# Substitutions in an antibody Fv against ephrin type-A receptor 8

Target sequence, from ephrin type-A receptor 8: GSSGSSGLTVGDWLDSIRMGRYRDHFAAGGYSSLGMVLRMNAQDVRALGITLMGHQKKILGSIQTMRAQLTSTQGSGPSSG

Starting Fv, heavy and light variable domains: VH: QVQLQQSGAELVKPGASVKLSCKASGYTFTDYFMYWVKQRPGQGLEWIGEIDPENGKTNFNEKFKSKATLTVDKSSSTAYMQLSSLTSEDSAVYYCTRGGVFDYWGQGTLVTVSA VL: DIQMTQSPASLSVSVGETVTITCRASENIRNRVAWYQQKQGKSPQLLVYASKLLADGVPSRFSGSGSGTQYSLKINSLQSEDFGSYYCQHLNSIPYTFGGGTKLEIK

Predicted starting complex, target first:
């Protein structure tokens, strides 16, 4: 069957936070899975060409929320992707 | 239109300090980092450091940490770089550039340190 | 600090030729590469970021590629306005170091 949360693409996640304009930026940076995205810091986000700090904060905030959800469930393990 | 307007050329003596300015227009100054870059004549580019204009926090290339001081004035949308204890090695063109991936650059300020 | 070794240092070429400039990083920089053009007497201008994304307004004859430690900027069908110096830069971690530059001159 399908695992909805584990099947979410990087593009789908970006759309969910209204940052779909950055799909190609993440792809160019080699971020092919949410596991990779979950390890990003602020410099990683800027280095993709996401220069507006409001957009950086939205992306990083969502990453931090996803990390917190994974650690509180203990079923996802560390964000070692 | 995004514009970064830098202050004019400086001719200074060794041991002095100089304060360079970079006035931003055409965008919200506090939404983007400001970076500073050095270019000596006939040589490449060196990243000096960055400042977050919202809160004034800075990060530096270790090479420039004791040479450069970065500040901002939010009310005038102006970033500043002070260079201290000038030597001939500090003679260069200095650029401000909008942060992230350096997408907009000022026109540069020539600093000449002459004995 | 991460070193960026850029080659060639200079190139003499004719309009219409295809040019490739390379940069090698001293460690994996995870596609965090930008390329700049600097025309004589002017400030640098961003051409490429994130290894292969073109900055706004940059003609499609420019392209970036690479991964890991090896990156390239390619100019197809060189135009007369493409003269100047080209620089790579990594943005993987501070300090954001630049390559030594490539001076592109008309033959």
């Amino acid at each position: 069957g399908s695992s909805g949360s584990s099947g979410l693409t990087v593009g789908d996640w970006l759309d969910s936070i209204r940052m779909g304009r950055y799909r190609d930026h993440f792809a160019a940076g080699g971020y092919s899975s949410l596991g990779m995205v979950l390890r990003m810091n602020a410099q990683d986000v800027r280095a993709l060409g996401i220069t507006l700090m409001g957009h950086q904060k939205k992306i990083l905030g969502s990453i931090q929320t996803m990390r917190a959800q994974l650690t509180s469930t203990q079923g996802s393990g560390p964000s070692s992707g | 239109q995004v514009q970064l307007q830098q202050s004019g050329a400086e001719l200074v003596k060794p041991g002095a300090s100089v304060k360079l300015s970079c006035k931003a227009s055409g965008y919200t100054f506090t939404d983007y980092f400001m970076y500073w870059v050095k270019q000596r004549p006939g040589q490449g580019l060196e990243w000096i450091g960055e400042i977050d204009p919202e809160n004034g926090k800075t990060n530096f290339n270790e090479k420039f940490k004791s040479k450069a001081t970065l500040t901002v004035d939010k009310s005038s949308s102006t970033a500043y770089m002070q260079l201290s204890s000038l030597t001939s090695e500090d003679s260069a063109v200095y650029y401000c550039t909008r942060g992230g991936v350096f997408d907009y650059w000022g026109q540069g300020t020539l600093v000449t340190v002459s004995a | 600090d991460i070193q960026m070794t850029q080659s060639p240092a200079s190139l003499s070429v004719s309009v219409g030729e295809t040019v490739t400039i390379t940069c090698r990083a001293s460690e994996n920089i995870r596609n965090r590469v930008a390329w700049y053009q600097q025309k004589q007497g002017k400030s640098p201008q961003l051409l490429v970021y994130a290894s292969k994304l073109l900055a706004d307004g940059v003609p499609s004859r420019f392209s970036g590629s690479g991964s890991g430690t090896q990156y390239s900027l390619k100019i197809n069908s060189l135009q007369s306005e493409d003269f100047g110096s080209y620089y790579c830069q990594h943005l993987n971690s501070i300090p954001y170091t630049f390559g030594g530059g490539t001076k592109l001159e008309i033959k």

The site comprised helical target residues D24, H25, A27, A28, G29, Q43, D44, R46, A47, L48, M53, Q56 and K57, with loop residues G30, Y31, G49, T51 and L52. In the starting model, the heavy chain held target R46 through a salt bridge from heavy E50, a hydrogen bond from heavy Y35 and packing from heavy F33, and it also covered target T51 to M53. The light chain lay across target H25, A28, Y31 and A47 to G49, with light R30 and R32 both forming salt bridges to target D44.

Numbering is sequential along each chain, and antibody residues are labelled heavy or light. All structures and outcomes here were computational predictions, and none was measured. Each candidate was compared with the parent sequence, meaning the best design up to that point.

1. With heavy D31S in CDR-H1 and light S93R in CDR-L3, the modelled interface was essentially unchanged, and the parent sequence was kept. The heavy-chain serine lost the aspartate's packing against target L52 but retained the hydrogen bond to target M53, which joined the two backbones and needed no particular side chain. Light position 93 only grazed target Q43 as either serine or arginine.

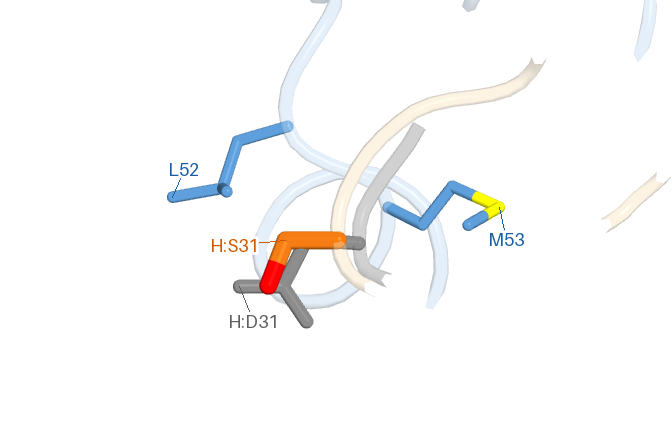
Heavy D31S beside target L52 and M53, with the old side chain in gray, the new one in orange and target residues in blue. Here and below, any dashes link polar atoms that lie close in one sampled model; the text counts only contacts that most of the models share.

2. Heavy D52A in CDR-H2, combined with light N31R in CDR-L1, improved the modelled interface, and both were carried forward. Light R31 kept the asparagine's hydrogen bond to the backbone of target A28 and its contact with target G29, while the longer side chain also reached target G30. Heavy A52 gave up most of the aspartate's contact with target M53. The arginine's added reach may have helped, but the two substitutions came together and neither could be credited alone.

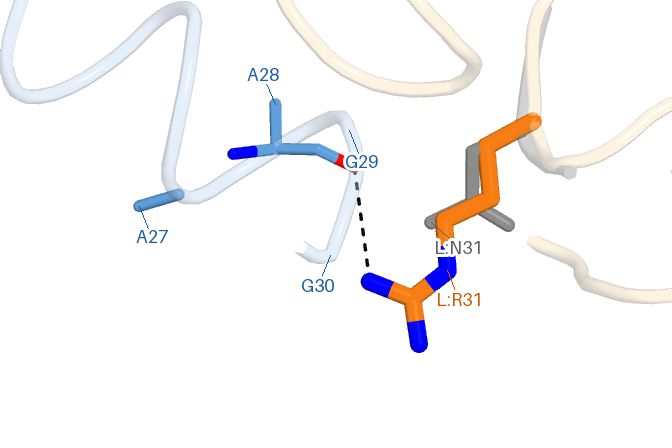
Light N31R with target A27, A28, G29 and G30.

3. The next candidate carried heavy T30L in CDR-H1. The modelled interface deteriorated, so threonine stayed. Both residues lay at the margin of the site, scarcely meeting target M53. The larger, more hydrophobic side chain gained no packing, and the contacts did not explain the decline.

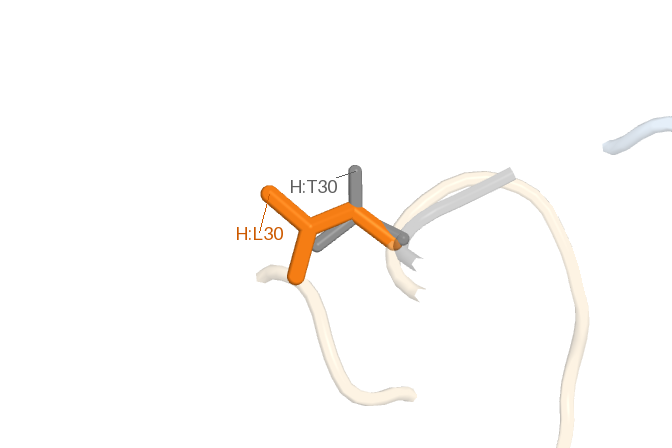
Heavy T30L, with no target residue near enough to be drawn.

4. Heavy D31E left the modelled interface about where it was and was not adopted. Glutamate kept the negative charge, the packing against target L52 and the backbone hydrogen bond to target M53. Its extra methylene group found no new partner.

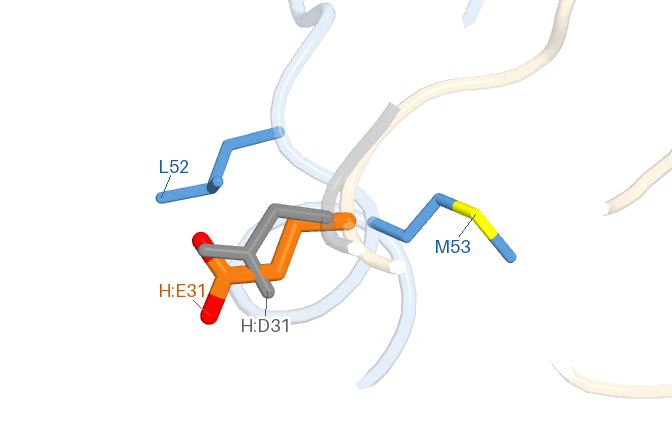
Heavy D31E next to target L52 and M53.

5. When heavy F33W was introduced in CDR-H1, the modelled interface improved, and this candidate became the parent sequence. Tryptophan rested against target R46 and M53, just as phenylalanine had. Aromatic rings pair well with both the flat, charged end of arginine and the sulfur-bearing side chain of methionine, so the broader indole plausibly covered the same partners more fully.

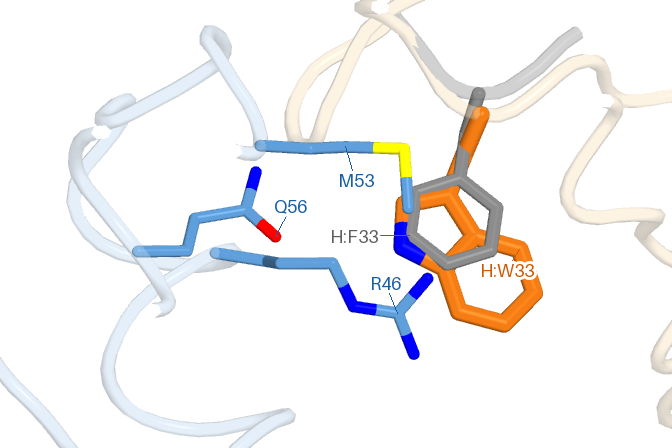
Heavy F33W among target R46, M53 and Q56.

6. Heavy G100S, in CDR-H3, caused the modelled interface to deteriorate and was discarded. Glycine had made only glancing contact with target R46 and T51. Serine packed against target R46, but elsewhere light L91 lost its contact with target A47. Even a small side chain may have shifted the loop or the seating of the two chains, a reminder to inspect the whole interface when a local contact is gained.

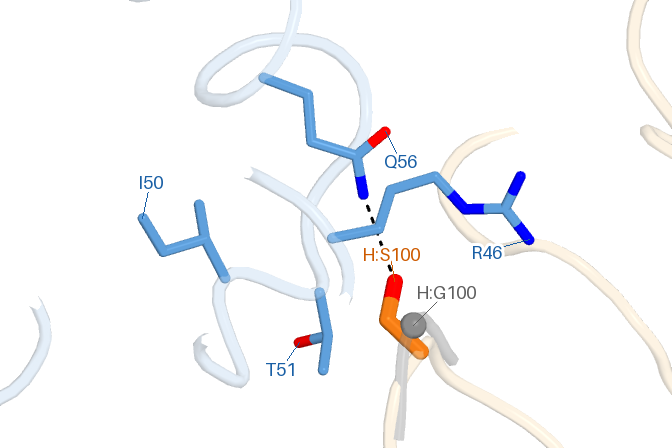
Heavy G100S with target R46, I50, T51 and Q56.

7. Light R32G in CDR-L1 was paired with light Y96D in CDR-L3. The modelled interface deteriorated sharply, and neither was kept. Light R32 had hydrogen-bonded to target Y31, formed a salt bridge with target D44 and packed against both, as well as target A47. Light Y96 had lain against target Q43 and hydrogen-bonded to it. Neither replacement held a stable contact with the target. Light R31 left target G29 for target Q43 and D44, making a salt bridge with the latter, but this did not compensate. Stripping away two contacting side chains probably caused the loss, although their shares could not be separated.

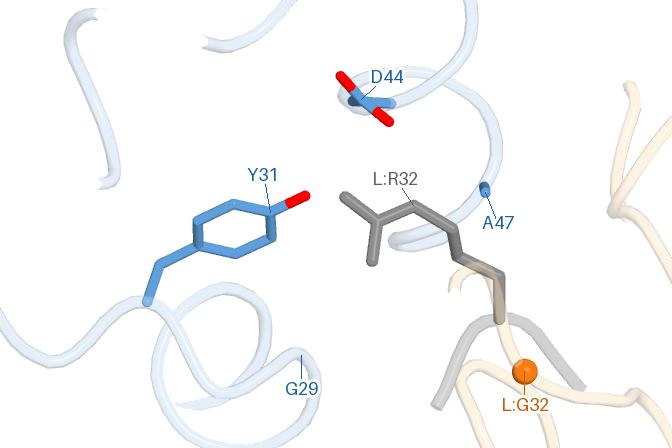
Light R32G with target G29, Y31, D44 and A47.

8. With heavy D31L, the modelled interface deteriorated, leaving the parent sequence in place. Leucine preserved the packing against target L52 and the backbone bond to target M53, while light Y96 lost its hydrogen bond to target Q43. Whether that distant change mattered was unclear. Since serine and glutamate had been tolerated, a reasonable inference was that this position preferred a polar side chain despite its hydrophobic neighbours on the target.

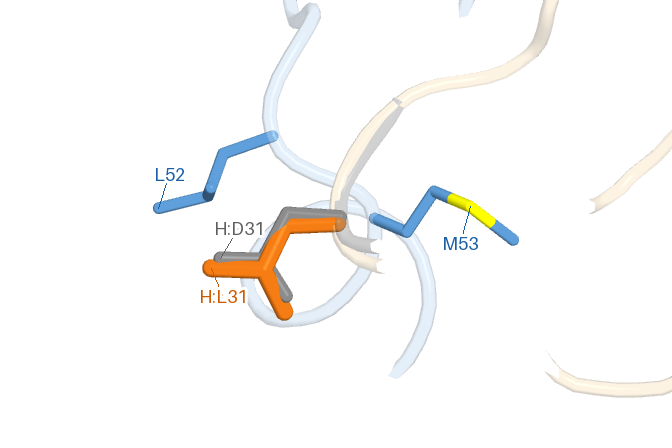
Heavy D31L alongside target L52 and M53.

9. Light R32K improved the modelled interface and entered the parent sequence. Lysine kept the hydrogen bond to target Y31 and the packing against target Y31, D44 and A47, and it added contact with target L48. This position's salt bridge to target D44 disappeared, as did the hydrogen bond from light Y96 to target Q43. The slimmer, flexible side chain may have fitted this partly hydrophobic patch well enough to outweigh both losses, with light R30 still supplying a charged partner for target D44.

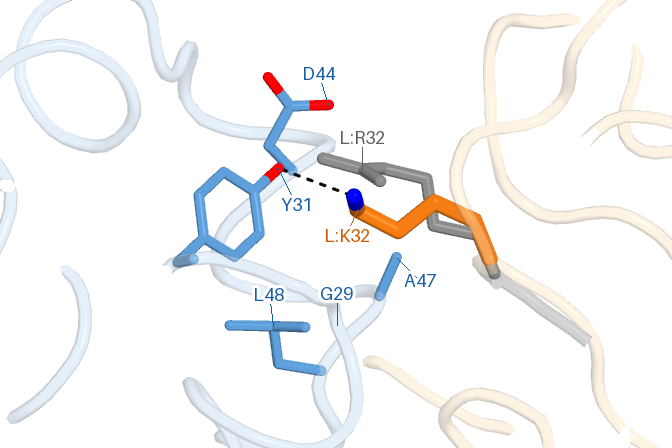
Light R32K among target G29, Y31, D44, A47 and L48.

10. The candidate bearing heavy G100Y showed a large deterioration of the modelled interface and was dropped. The prediction gave no reliable placement, so the tyrosine's contacts could not be interpreted. Together with the serine result, this suggested that CDR-H3 needed either the small size of glycine or its unusual backbone freedom beside target R46.

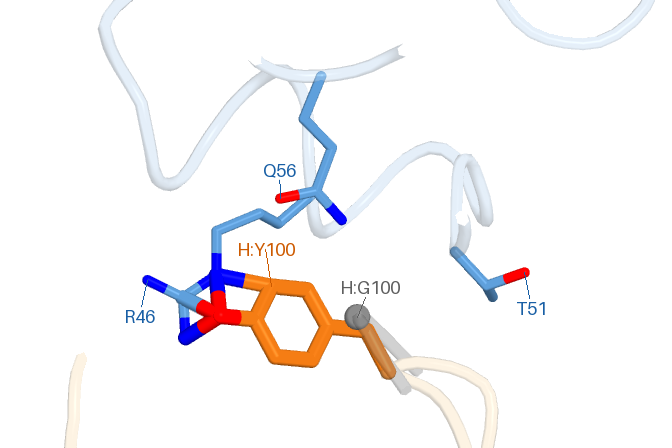
Heavy G100Y with target R46, T51 and Q56.

11. After heavy V101S in CDR-H3, the modelled interface deteriorated markedly, and valine was retained. Valine had packed against target A47 and G49, whereas serine merely brushed target G49 and T51. Alanine and glycine leave a surface that a branched nonpolar side chain can approach closely, and the smaller, polar serine probably left it poorly covered.

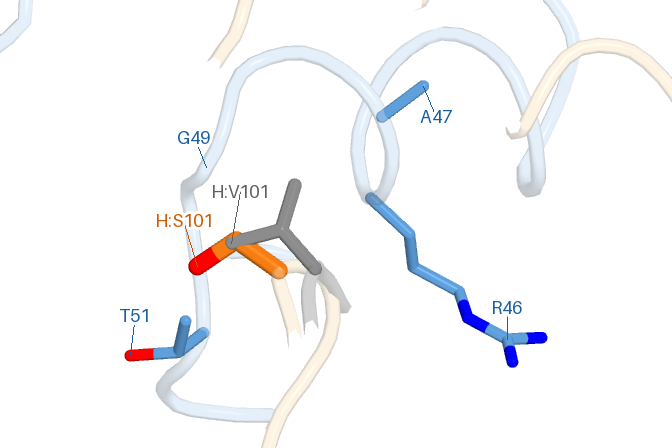
Heavy V101S near target R46, A47, G49 and T51.

12. Light N92D, in CDR-L3, made no appreciable difference to the modelled interface and was not carried forward. Asparagine had been in faint contact with target D44, and aspartate placed a second negative charge close to it. Meanwhile, light Y96 regained its hydrogen bond to target Q43. The repulsion and the recovered bond may have offset each other, or both may have been minor.

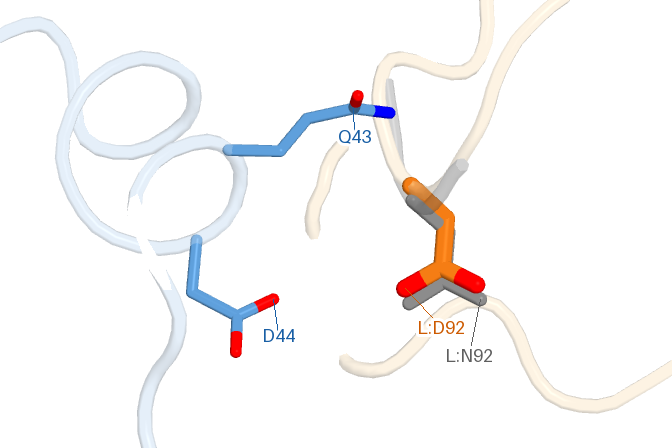
Light N92D beside target Q43 and D44.

13. Heavy W33F and light R31N restored two starting residues. The modelled interface deteriorated, so tryptophan and arginine remained. Heavy F33 still met target R46 and M53 with its smaller ring. Light N31 kept its interactions with target A28 and G29 but no longer reached target G30. The result agreed with the earlier gain from heavy F33W alone, though it did not establish a separate benefit for light R31.

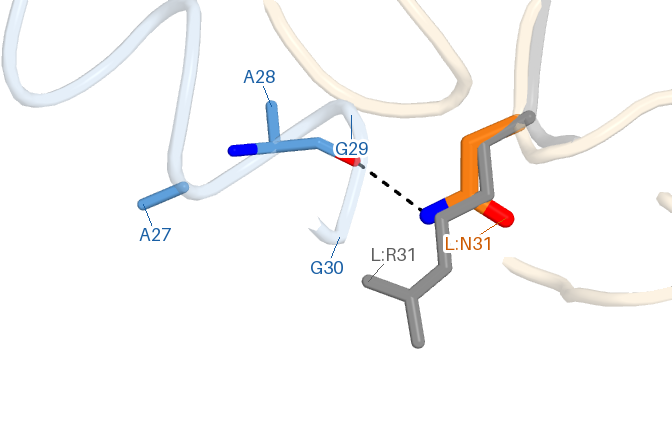
Light R31N with target A27, A28, G29 and G30.

14. Combining heavy D31I with light L91N in CDR-L3 made the modelled interface deteriorate severely, and both were rejected. Heavy I31 maintained the contacts with target L52 and M53. Light N91 still packed against target A47 and even added a hydrogen bond, involving backbone, with target Q43, so the contacts alone did not account for the outcome. A hydrophobic residue at heavy position 31 may again have been unfavorable, and an amide may have suited the methyl group of target A47 less well than leucine. Neither effect was isolated.

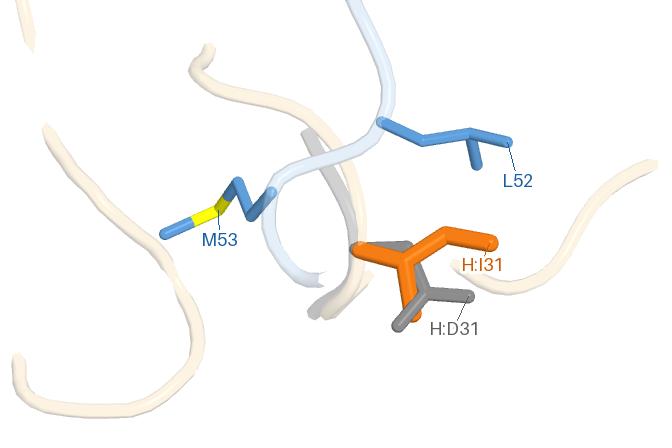
Heavy D31I next to target L52 and M53.

15. Heavy Y35I, in CDR-H1, brought a steep deterioration of the modelled interface and was set aside. Isoleucine, shorter and without a hydroxyl, lost the hydrogen bond to target R46 and hardly reached that residue. The changes spread: heavy V101 lost target A47, light R31 lost target G30, and light K32 exchanged its hydrogen bond to target Y31 for a salt bridge with target D44. The tyrosine therefore appeared to help position the target against both chains.

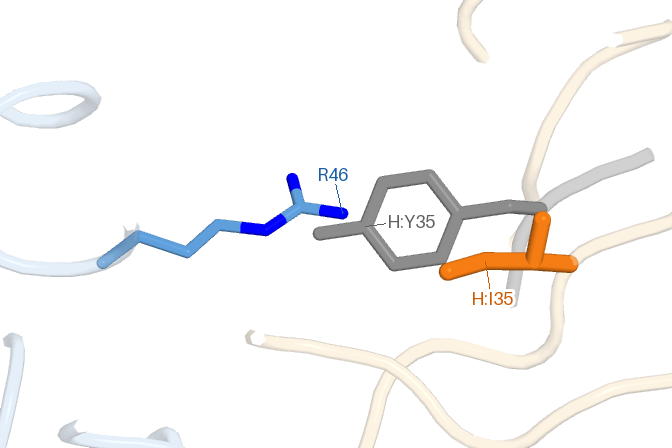
Heavy Y35I with target R46.

16. With heavy Y32T in CDR-H1, the modelled interface held roughly steady, and the parent sequence stood. Tyrosine had packed against target T51 and L52, while threonine kept only the first of these. As with heavy D31S, giving up one contact with target L52 seemed to cost little.

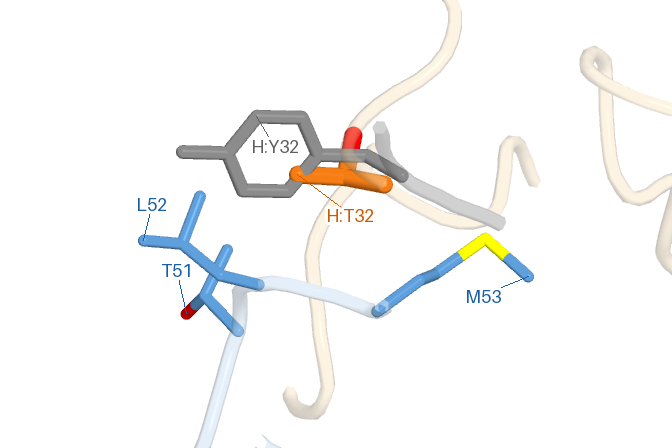
Heavy Y32T near target T51, L52 and M53.

The best design overall was candidate 9, carrying heavy F33W and D52A with light N31R and R32K. Its modelled interface was greatly improved over the start and was predicted with confidence. It also included a salt bridge between the unchanged heavy E54 and target K57 that the starting model lacked.

Final Fv sequence: VH: QVQLQQSGAELVKPGASVKLSCKASGYTFTDYWMYWVKQRPGQGLEWIGEIAPENGKTNFNEKFKSKATLTVDKSSSTAYMQLSSLTSEDSAVYYCTRGGVFDYWGQGTLVTVSA VL: DIQMTQSPASLSVSVGETVTITCRASENIRRKVAWYQQKQGKSPQLLVYASKLLADGVPSRFSGSGSGTQYSLKINSLQSEDFGSYYCQHLNSIPYTFGGGTKLEIK

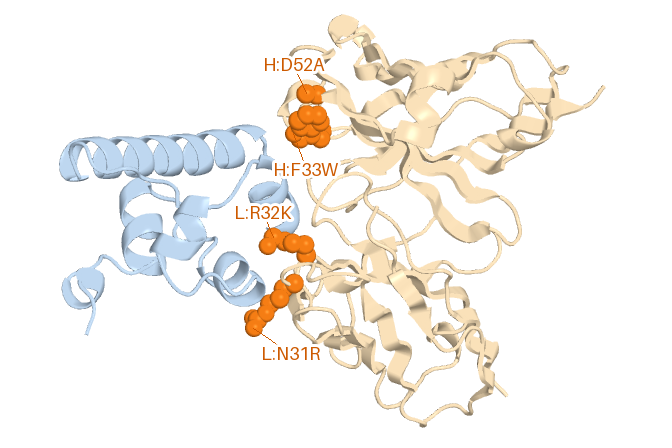
The whole final complex, with the target in pale blue, the Fv in pale orange and the side chains that differ from the start as orange spheres.

For this target, the predictions favored a heavy chain built around target R46: a broad aromatic ring at heavy 33 that also covered target M53, a hydrogen-bonding tyrosine at heavy 35, and the salt bridge from heavy E50, which was never varied. In CDR-H3 they favored glycine at heavy 100 and the nonpolar valine at heavy 101, against target A47 and G49. Heavy 31 bonded through its backbone and did best with a polar or acidic side chain, while heavy 32 accepted threonine as well as tyrosine.

On the light chain, the predictions favored long, basic side chains in CDR-L1, most clearly lysine at light 32 against target Y31, D44, A47 and L48. Light R30 paired with target D44, and light R31 reached along target A28 to G30, although its gain was seen only together with heavy A52. Light Y49, A50, K52 and L53 covered target H25, A28 and L48 but went untested. The changes to avoid, by these predictions, were adding a side chain at heavy 100, giving up heavy Y35 or V101, and placing leucine at heavy 30 or 31. Removing the contacts of light 32 and 96 together was also disfavored, as was pairing a polar light 91 with a hydrophobic heavy 31.